Engineer: The target has a single tryptophan, set in a helix amid a site rich in arginine and lysine. The protein is a DUF559 domain-containing protein from the Parcubacteria group, possibly just one domain of it, and the starting design is an 89-residue minibinder.

Target: MTDLYNKKEYTFIRRKLRKETPKGEQILWQKLRRKTLGCKFRRQYGIGKYVVDFYCQELRLAIEVDGITHEDKADYEKERNQFLKCKNIKVLHFRSEEIFYNLDNLVEGLYNLCEELKTKL

Starting design: MTEPEKMLKKFMDEAIKKAEGINTAKEFKKLAEKIYEEQKGKMTEDEKDLVELFIAYADKEFPFYLGGDFEQEDAKDIAEDFFNLVLNQ

In silico complex, binder last:
């Protein structure tokens, strides 16, 4: 029996390859990579059927830059937020403007949050 | 894991191991392409598709690793993060 209906299409990955690389994500990644904040972040990390922009497994902390901005995605975002909450994943949302124009304060706040979450482990 | 996923894992492990001493993402891409050209004759179409997708993904990551500070650990992170995406698709 052929299992064609279960064949993976890798839709998110293919869509990502077609898009311009987001500048906000590039800038923020320089502050997260190589355990710069004292914990390991991953990029474009899959959690169930969803993908988050950055994820620290140790702290169960996800970071989203800009998120989904179209109203026609509202049900998807509600379902996604419920799923992540059920997995005890904390989600931070930043706008690219905060990254472009307020990076130092953003990173300081993120560092403090990471330290706080470590005390709760 | 599917057979293409098992092939991808073996491919990525070899590329990461051979990435020791490589210090740019461009060099890593060329390494991965070389390994792929040597091995693709023994791959199914689905296996080739997935390995090619990995190579394209790694190339897209290039802007995140500018300035010649790329290390074997970055190659490992790229591969592991890609594999996570594959397993969760």
């Amino acid at each position: 029996m052929t299992d064609l209906y279960n064949k993976k299409e890798y839709t998110f990955i293919r869509r990502k390859l077609r898009k311009e690389t987001p500048k906000g994500e590039q800038i923020l990644w320089q502050k997260l990579r190589r355990k710069t904040l004292g914990c390991k972040f991953r990029r474009q990390y899959g959690i169930g059927k969803y993908v988050v922009d950055f994820y620290c497994q140790e702290l169960r902390l996800a970071i989203e830059v800009d998120g989904i901005t179209h109203e026609d995605k509202a049900d998807y975002e509600k379902e996604r937020n419920q799923f992540l909450k059920c997995k005890n994943i904390k989600v931070l949302h930043f706008r690219s403007e905060e990254i472009f124009y307020n990076l130092d304060n953003l990173v300081e706040g993120l560092y403090n949050l990471c330290e706080e979450l470590k005390t709760k482990l | 894991m599917t057979e293409p996923e098992k092939m991808l894992k073996k491919f990525m492990d070899e590329a990461i191991k051979k990435a020791e001493g490589i210090n740019t993402a461009k060099e890593f891409k060329k390494l991965a392409e070389k390994i792929y050209e040597e091995q693709k004759g023994k791959m199914t179409e689905d296996e080739k598709d997935l390995v090619e997708l990995f190579i394209a993904y790694a190339d897209k990551e290039f802007p995140f690793y500018l300035g010649g500070d790329f290390e074997q650990e970055d190659a490992k992170d790229i591969a592991e993060d890609f594999f996570n995406l594959v397993l969760n698709q």

Analyst: That tryptophan is the target's Trp29, which the binder meets mainly with the end of helix 3; helix 4 supplies much of the remaining interface. Every structure and outcome here is computed, and none is measured. Each mutant is compared with the parent, the best design so far.

Engineer: What does Leu53His do in the binder's helix 3?

Analyst: It is predicted to bind far more weakly. Leu53 nestles against the target's Tyr10, Ile13 and Arg14, and with histidine no reliable pose emerges. A polar ring probably suits this largely nonpolar patch poorly.

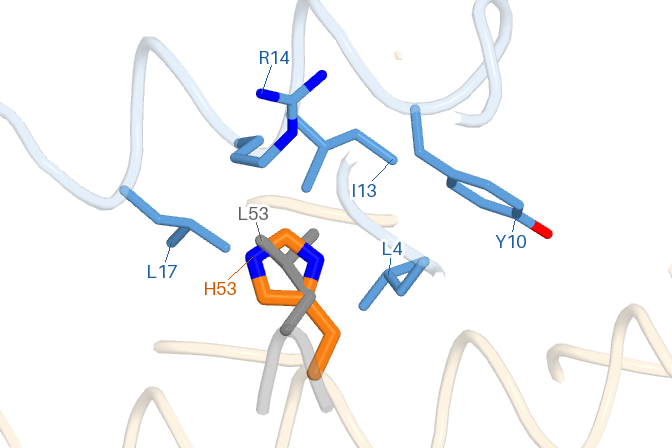
Leu53His by target Tyr10, Ile13 and Arg14, with the old side chain gray, the new one orange and target residues blue. Throughout, dashed lines are the polar contacts of just the one model drawn; only those that persist from model to model count as bonds in the text.

Engineer: And Phe64Pro+Asp74Gln?

Analyst: The predicted effect is strongly negative. Phe64, ending helix 3, lies against the target's Thr21, Glu25, Gln26, Trp29 and Arg43, with a backbone hydrogen bond to Gln30. Asp74, in helix 4, forms salt bridges with target Arg33 and Arg34. The mutant gives up both a large ring and a negative charge and has no trustworthy pose; either loss could be responsible.

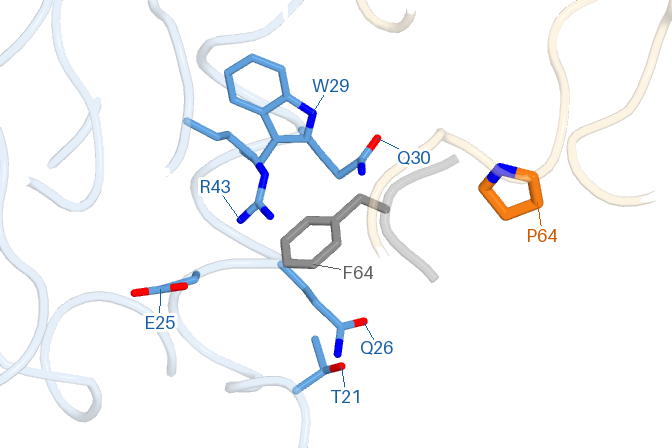
Phe64Pro laid onto the parent's pose, among target Thr21, Gln26, Trp29 and Arg43.

Engineer: How about Leu85Tyr in helix 4?

Analyst: It is far inferior by the score. Leu85 fits among the target's Phe12, Ile13, Gln44 and Val51, whereas the mutant cannot be placed with confidence. Tyrosine may be too long, and its tip too polar, for that space.

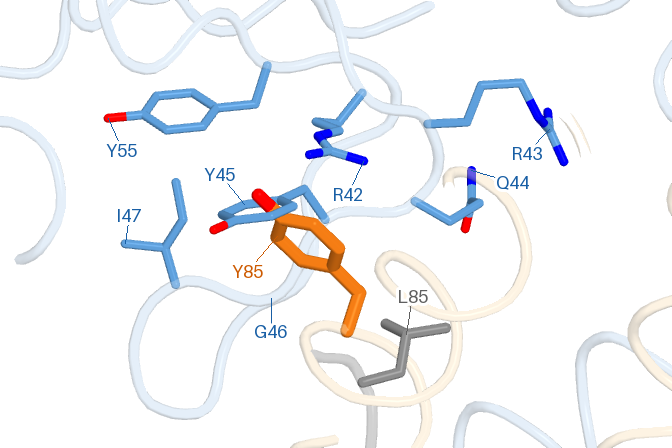
Leu85Tyr laid onto the parent's pose, near target Gln44, Tyr45 and Gly46.

Engineer: What comes of Asp49Glu+Asn88Glu?

Analyst: The predicted effect is neutral. In helix 3, Glu49 keeps aspartate's salt bridge to target Arg14 and adds one to Lys7. In helix 4, Glu88 stays against target Gly46 and hydrogen-bonds to the Gly48 backbone. Binder Asp69 also gains contacts, while Leu85 leaves target Gln44. The extra polar contacts bring no net benefit, so the parent stays.

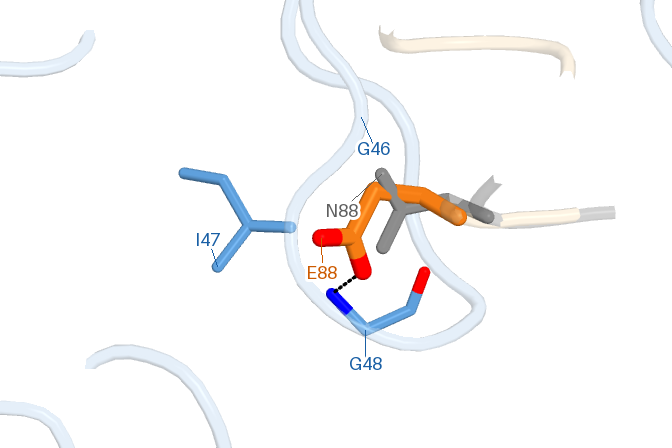
Asn88Glu beside target Gly46, Ile47 and Gly48.

Engineer: Does Glu5Asp in helix 1 matter?

Analyst: It is level with the parent by the score. The shorter acid still pairs with target Lys8, so either length seems to serve. Binder Ala56 and Tyr57 lose touch with target Leu17 and Lys16 respectively, at no evident cost.

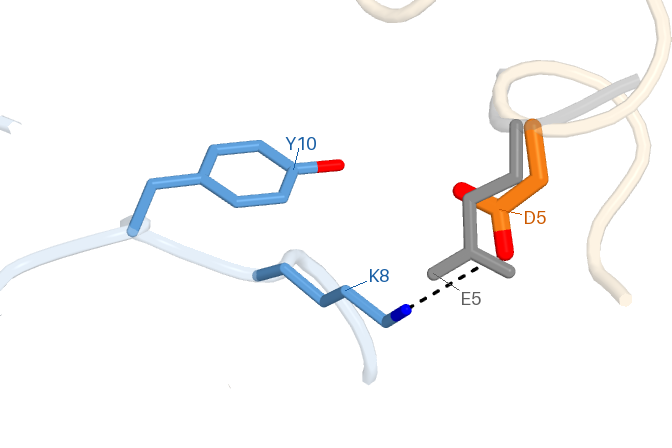
Glu5Asp near target Lys8 and Tyr10.

Engineer: What about reversing a charge in helix 3 with Glu61Lys?

Analyst: That is expected to be a much weaker binder. Glu61 forms salt bridges with the target's Lys16 and Arg43, and the lysine mutant yields no dependable pose. Attraction has likely turned into repulsion.

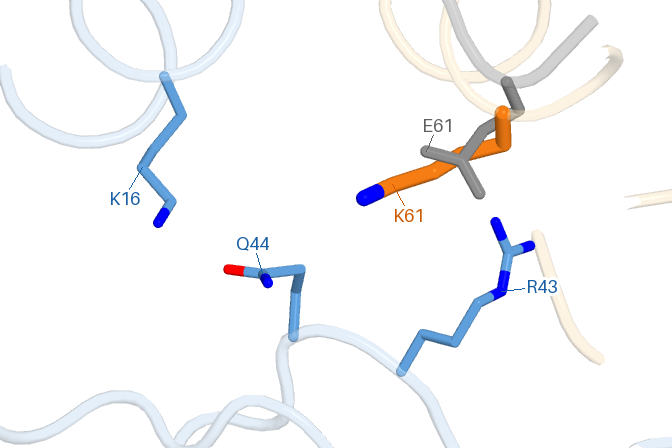
Glu61Lys near target Lys16, Arg43 and Gln44.

Engineer: And Leu53Pro?

Analyst: It is predicted to bind much more weakly. Proline holds no steady contact where leucine met target Tyr10, Ile13 and Arg14, and the pose shifts. Binder Asp49, Leu50 and Ala56 come away from target Arg14, Tyr10 and Leu17 respectively. Proline lacks the backbone NH that a helix needs, so it may distort helix 3 besides leaving the patch unfilled.

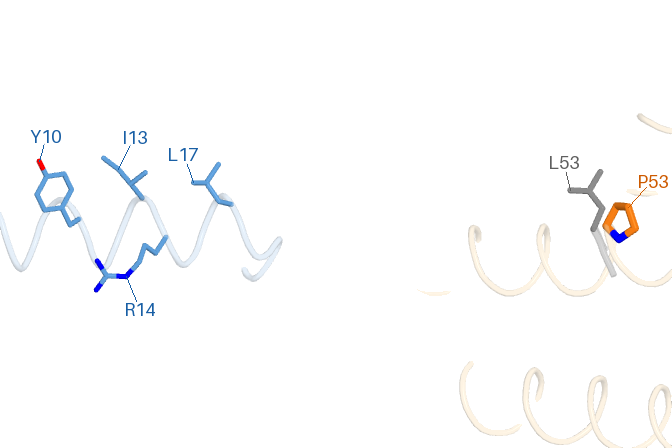
Leu53Pro near target Tyr10, Ile13, Arg14 and Leu17.

Engineer: What happens with Glu71Gln+Glu73Leu?

Analyst: Predicted binding is essentially unchanged. Gln71, in the loop before helix 4, still rests on target Arg34 but loses glutamate's salt bridge. Leu73, in helix 4, gives up the bridge to target Lys40 and finds no steady partner. These acids look dispensable, perhaps because the binder's Asp74 and Asp77 pair with the same target residues.

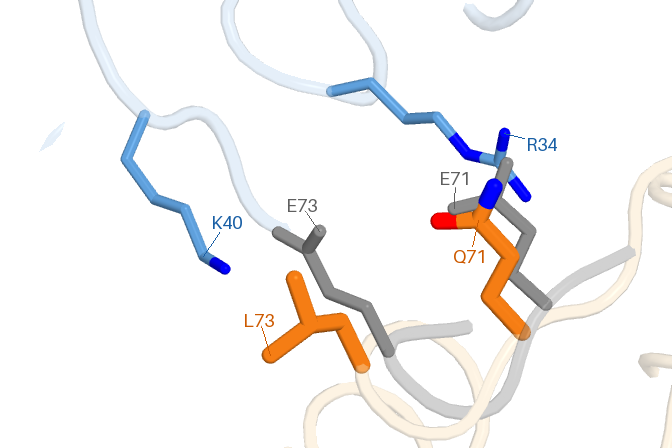
Glu71Gln+Glu73Leu beside target Arg34 and Lys40.

Engineer: How does Tyr57Asp fare in helix 3?

Analyst: By the score it is far inferior. Tyr57 leans on target Lys16, and although an acid might seem a natural partner for lysine, no convincing pose results. Aspartate is short and a poor helix former, so lost bulk or a less stable helix could explain it.

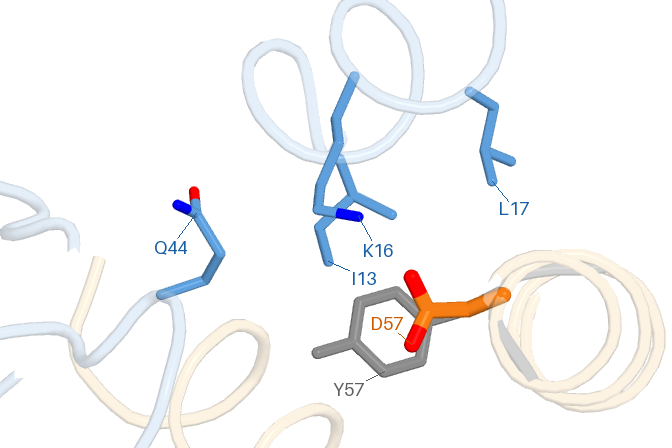
Tyr57Asp laid onto the parent's pose, near target Ile13, Lys16 and Leu17.

Engineer: What about Glu80Ser in helix 4?

Analyst: It is expected to be a weaker binder. The salt bridge to target Arg42 becomes a hydrogen bond from serine, which suggests that glutamate's charge or reach is useful here. Binder Ala56 and Leu85 also slip off target Leu17 and Gln44, though that happens in neutral mutants too.

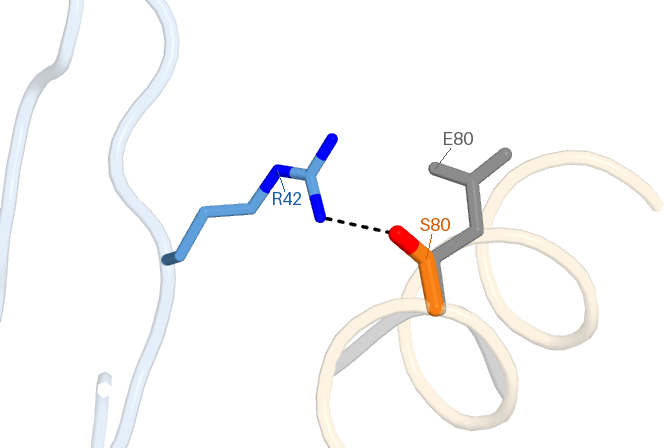
Glu80Ser beside target Arg42.

Engineer: And Phe82Ala in the same helix?

Analyst: The predicted effect is sharply negative. Phe82 presses against target Ile13, and with alanine the complex has no reliable arrangement. Removing the ring probably leaves a hydrophobic gap, and may also loosen the binder's own packing.

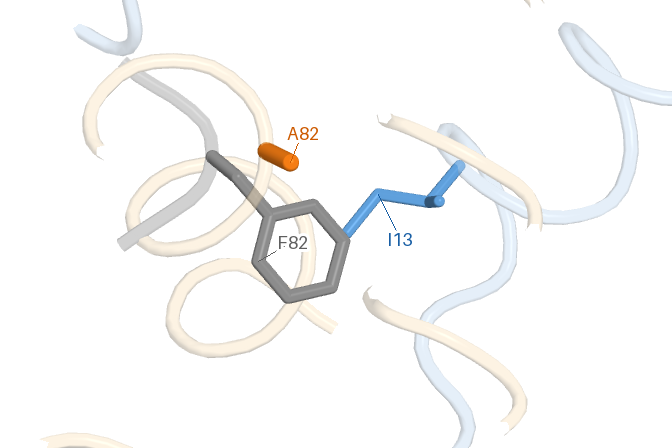
Phe82Ala laid onto the parent's pose, near target Ile13.

Engineer: What does Asp81Asn do next door?

Analyst: It is predicted to bind more tightly, and becomes the parent. Asp81 lies along target Arg42 and forms a salt bridge with it. Asn81 keeps the packing, hydrogen-bonds to Arg42 instead, and reaches the backbone of target Arg43. An amide can donate hydrogen bonds as well as accept them, which may help where binder Asp77 and Glu80 already offer Arg42 negative charge.

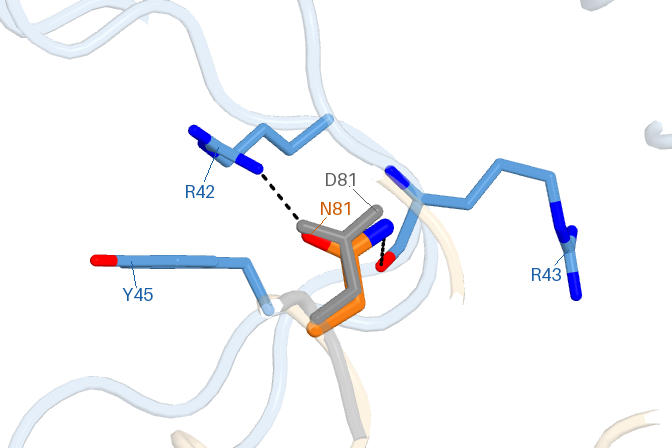
Asp81Asn near target Arg42, Arg43 and Tyr45.

Engineer: What about Asp46Lys+Gln89Ile on that parent?

Analyst: The pair is superior by the score, and both mutations carry forward. In helix 3, Asp46 has a salt bridge to target Lys7, while Lys46 has no steady contact. At the binder's C-terminus, Gln89 touches target Tyr10 and Ile13 and hydrogen-bonds to the Thr11 and Phe12 backbone; Ile89 instead settles against Phe12, Gly46, Lys49 and Val51. Binder Val86 also gains a backbone hydrogen bond to target Lys8. The new nonpolar packing is a plausible cause, but neither mutation is tested alone.

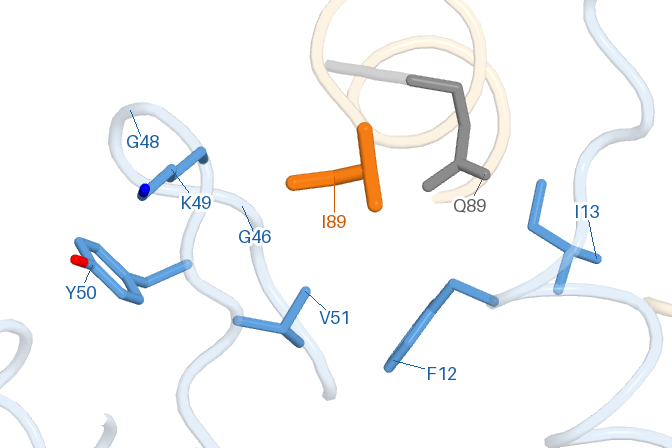
Gln89Ile among target Phe12, Gly46, Lys49 and Val51.

Engineer: Then what does Ile89Met do?

Analyst: It is predicted to bind more weakly. Methionine keeps target Phe12, Lys49 and Val51 but misses Gly46. Binder Pro63 also leaves target Thr21, and Val86 loses its bond to Lys8. Branched isoleucine may fill this spot better than a flexible, unbranched chain.

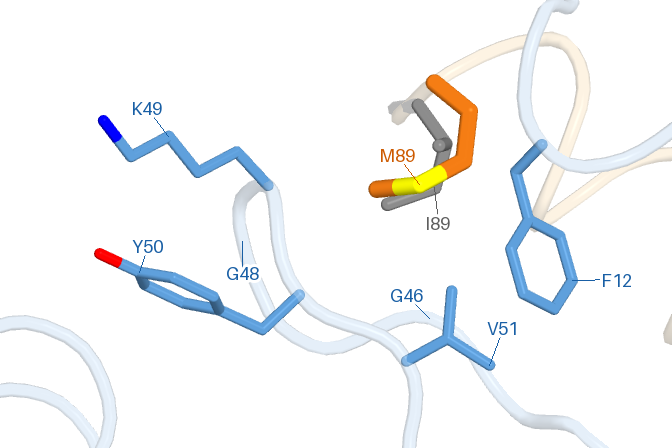
Ile89Met among target Phe12, Gly46, Lys49 and Val51.

Engineer: And Leu87Ile in helix 4?

Analyst: It is expected to bind about as well as the parent. Leu87 only grazes target Lys8, and isoleucine has no steady contact, so little seems to depend on the difference. Contacts elsewhere reshuffle, including the loss of binder Glu61's bridge to target Lys16, without a net effect.

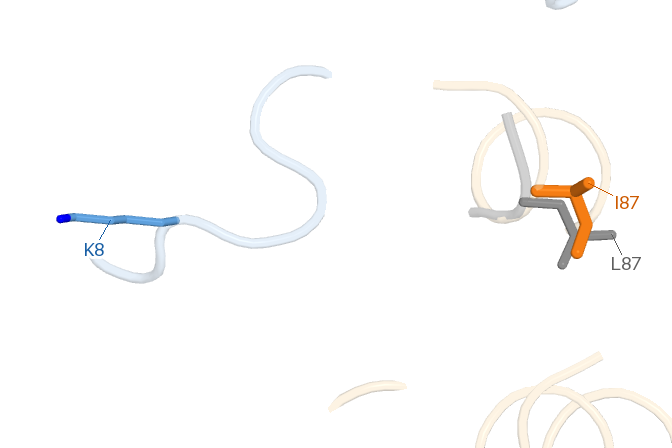
Leu87Ile near target Lys8.

Engineer: What is the result of Leu53Phe+Lys60Ser in helix 3?

Analyst: The mutant is expected to be a far weaker binder. Phe53 retains leucine's partners and adds target Leu17. Lys60 lies on Leu17 and hydrogen-bonds to the target's Lys19 backbone, whereas Ser60 merely brushes Lys16 and Leu17. Binder Asp49 loses its bridge to target Arg14, and Val86 and Ile89 lose contacts as well. The ring may crowd the interface, the lysine may be missed, or both.

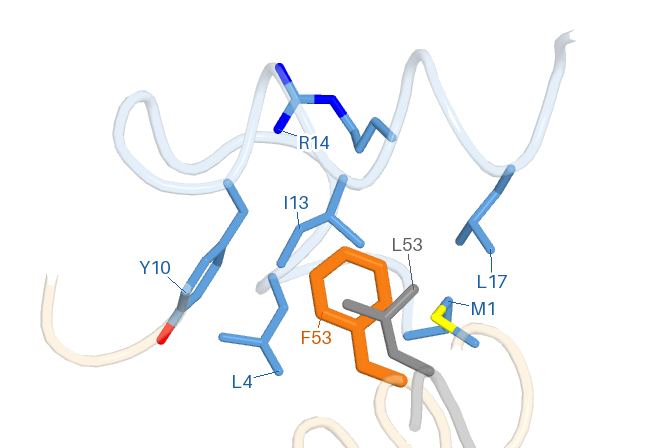
Leu53Phe near target Tyr10, Ile13, Arg14 and Leu17.

Engineer: What about Phe62Val, also in helix 3?

Analyst: The predicted effect is positive, and this is the new parent. Neither side chain steadily touches the target. The neighboring Pro63 gains a backbone hydrogen bond to target Gln26, while binder Val86 loses its bond to Lys8. A smaller residue may let the helix end settle differently, but the contacts do not establish the cause.

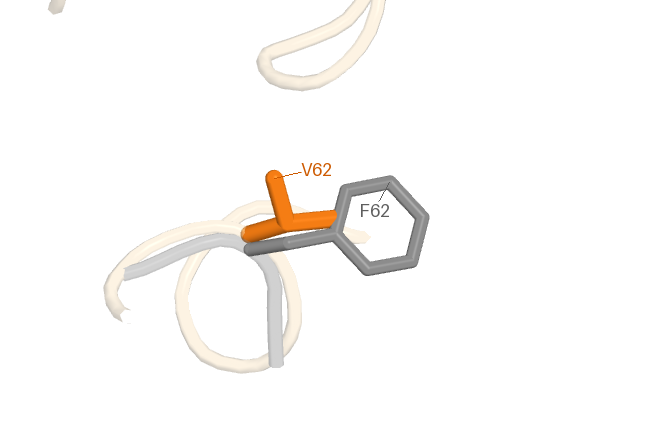
Phe62Val, with no target residue close enough to be drawn.

Engineer: And Tyr57Trp?

Analyst: By the score it is on a par with the parent. Tyr57 now only skims target Leu17, whereas tryptophan spreads over Ile13, Lys16 and Gln44, and binder Asn81 regains a bond to the target's Arg43 backbone. The wider contact earns nothing, so tyrosine stays. Given the aspartate result, either large aromatic seems sufficient.

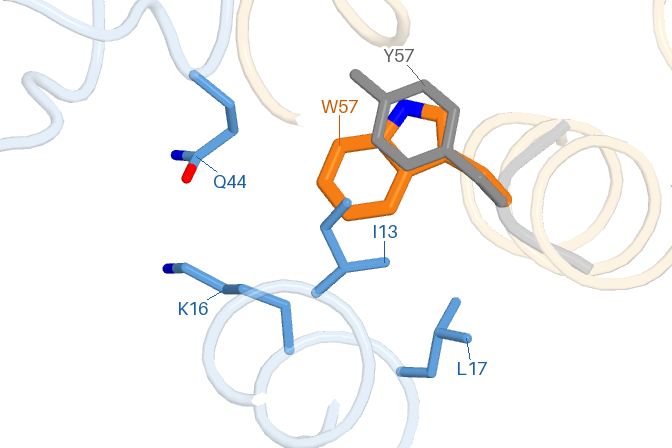
Tyr57Trp near target Ile13, Lys16, Leu17 and Gln44.

Engineer: Which design is best overall?

Analyst: The one carrying Asp46Lys+Phe62Val+Asp81Asn+Gln89Ile. It is predicted to bind far more tightly than the start, with a confidently modelled interface.

Final design: MTEPEKMLKKFMDEAIKKAEGINTAKEFKKLAEKIYEEQKGKMTEKEKDLVELFIAYADKEVPFYLGGDFEQEDAKDIAENFFNLVLNI

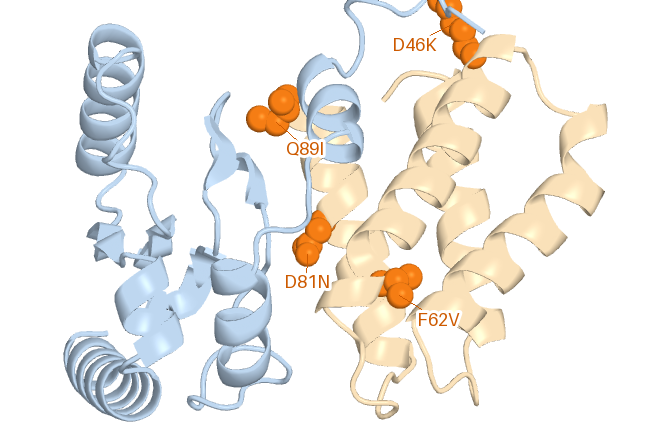
The final complex, with the target pale blue, the binder pale orange and side chains that differ from the start as orange spheres.

Engineer: So what does this target want from a binder?

Analyst: The predictions favor well-fitted nonpolar side chains around the target's Tyr10, Phe12, Ile13 and Val51: binder Leu53, Phe82 and Leu85, with isoleucine preferred to methionine at 89. Position 57 takes tyrosine or tryptophan, and valine beats phenylalanine at 62, away from the target.

They also favor acids at binder 61 and 80, facing target Arg43 and Arg42, but a neutral amide at 81. Phe64 on target Trp29, Asp74 by Arg33 and Arg34, and Lys60 on Leu17 look worth keeping, though each is changed only alongside another mutation. The acids at 71 and 73 appear optional.

The predictions argue against histidine or proline at 53, aspartate at 57, lysine at 61, serine at 80, alanine at 82 and tyrosine at 85. Even on this positively charged surface, extra salt bridges or broader contact do not by themselves improve predicted binding.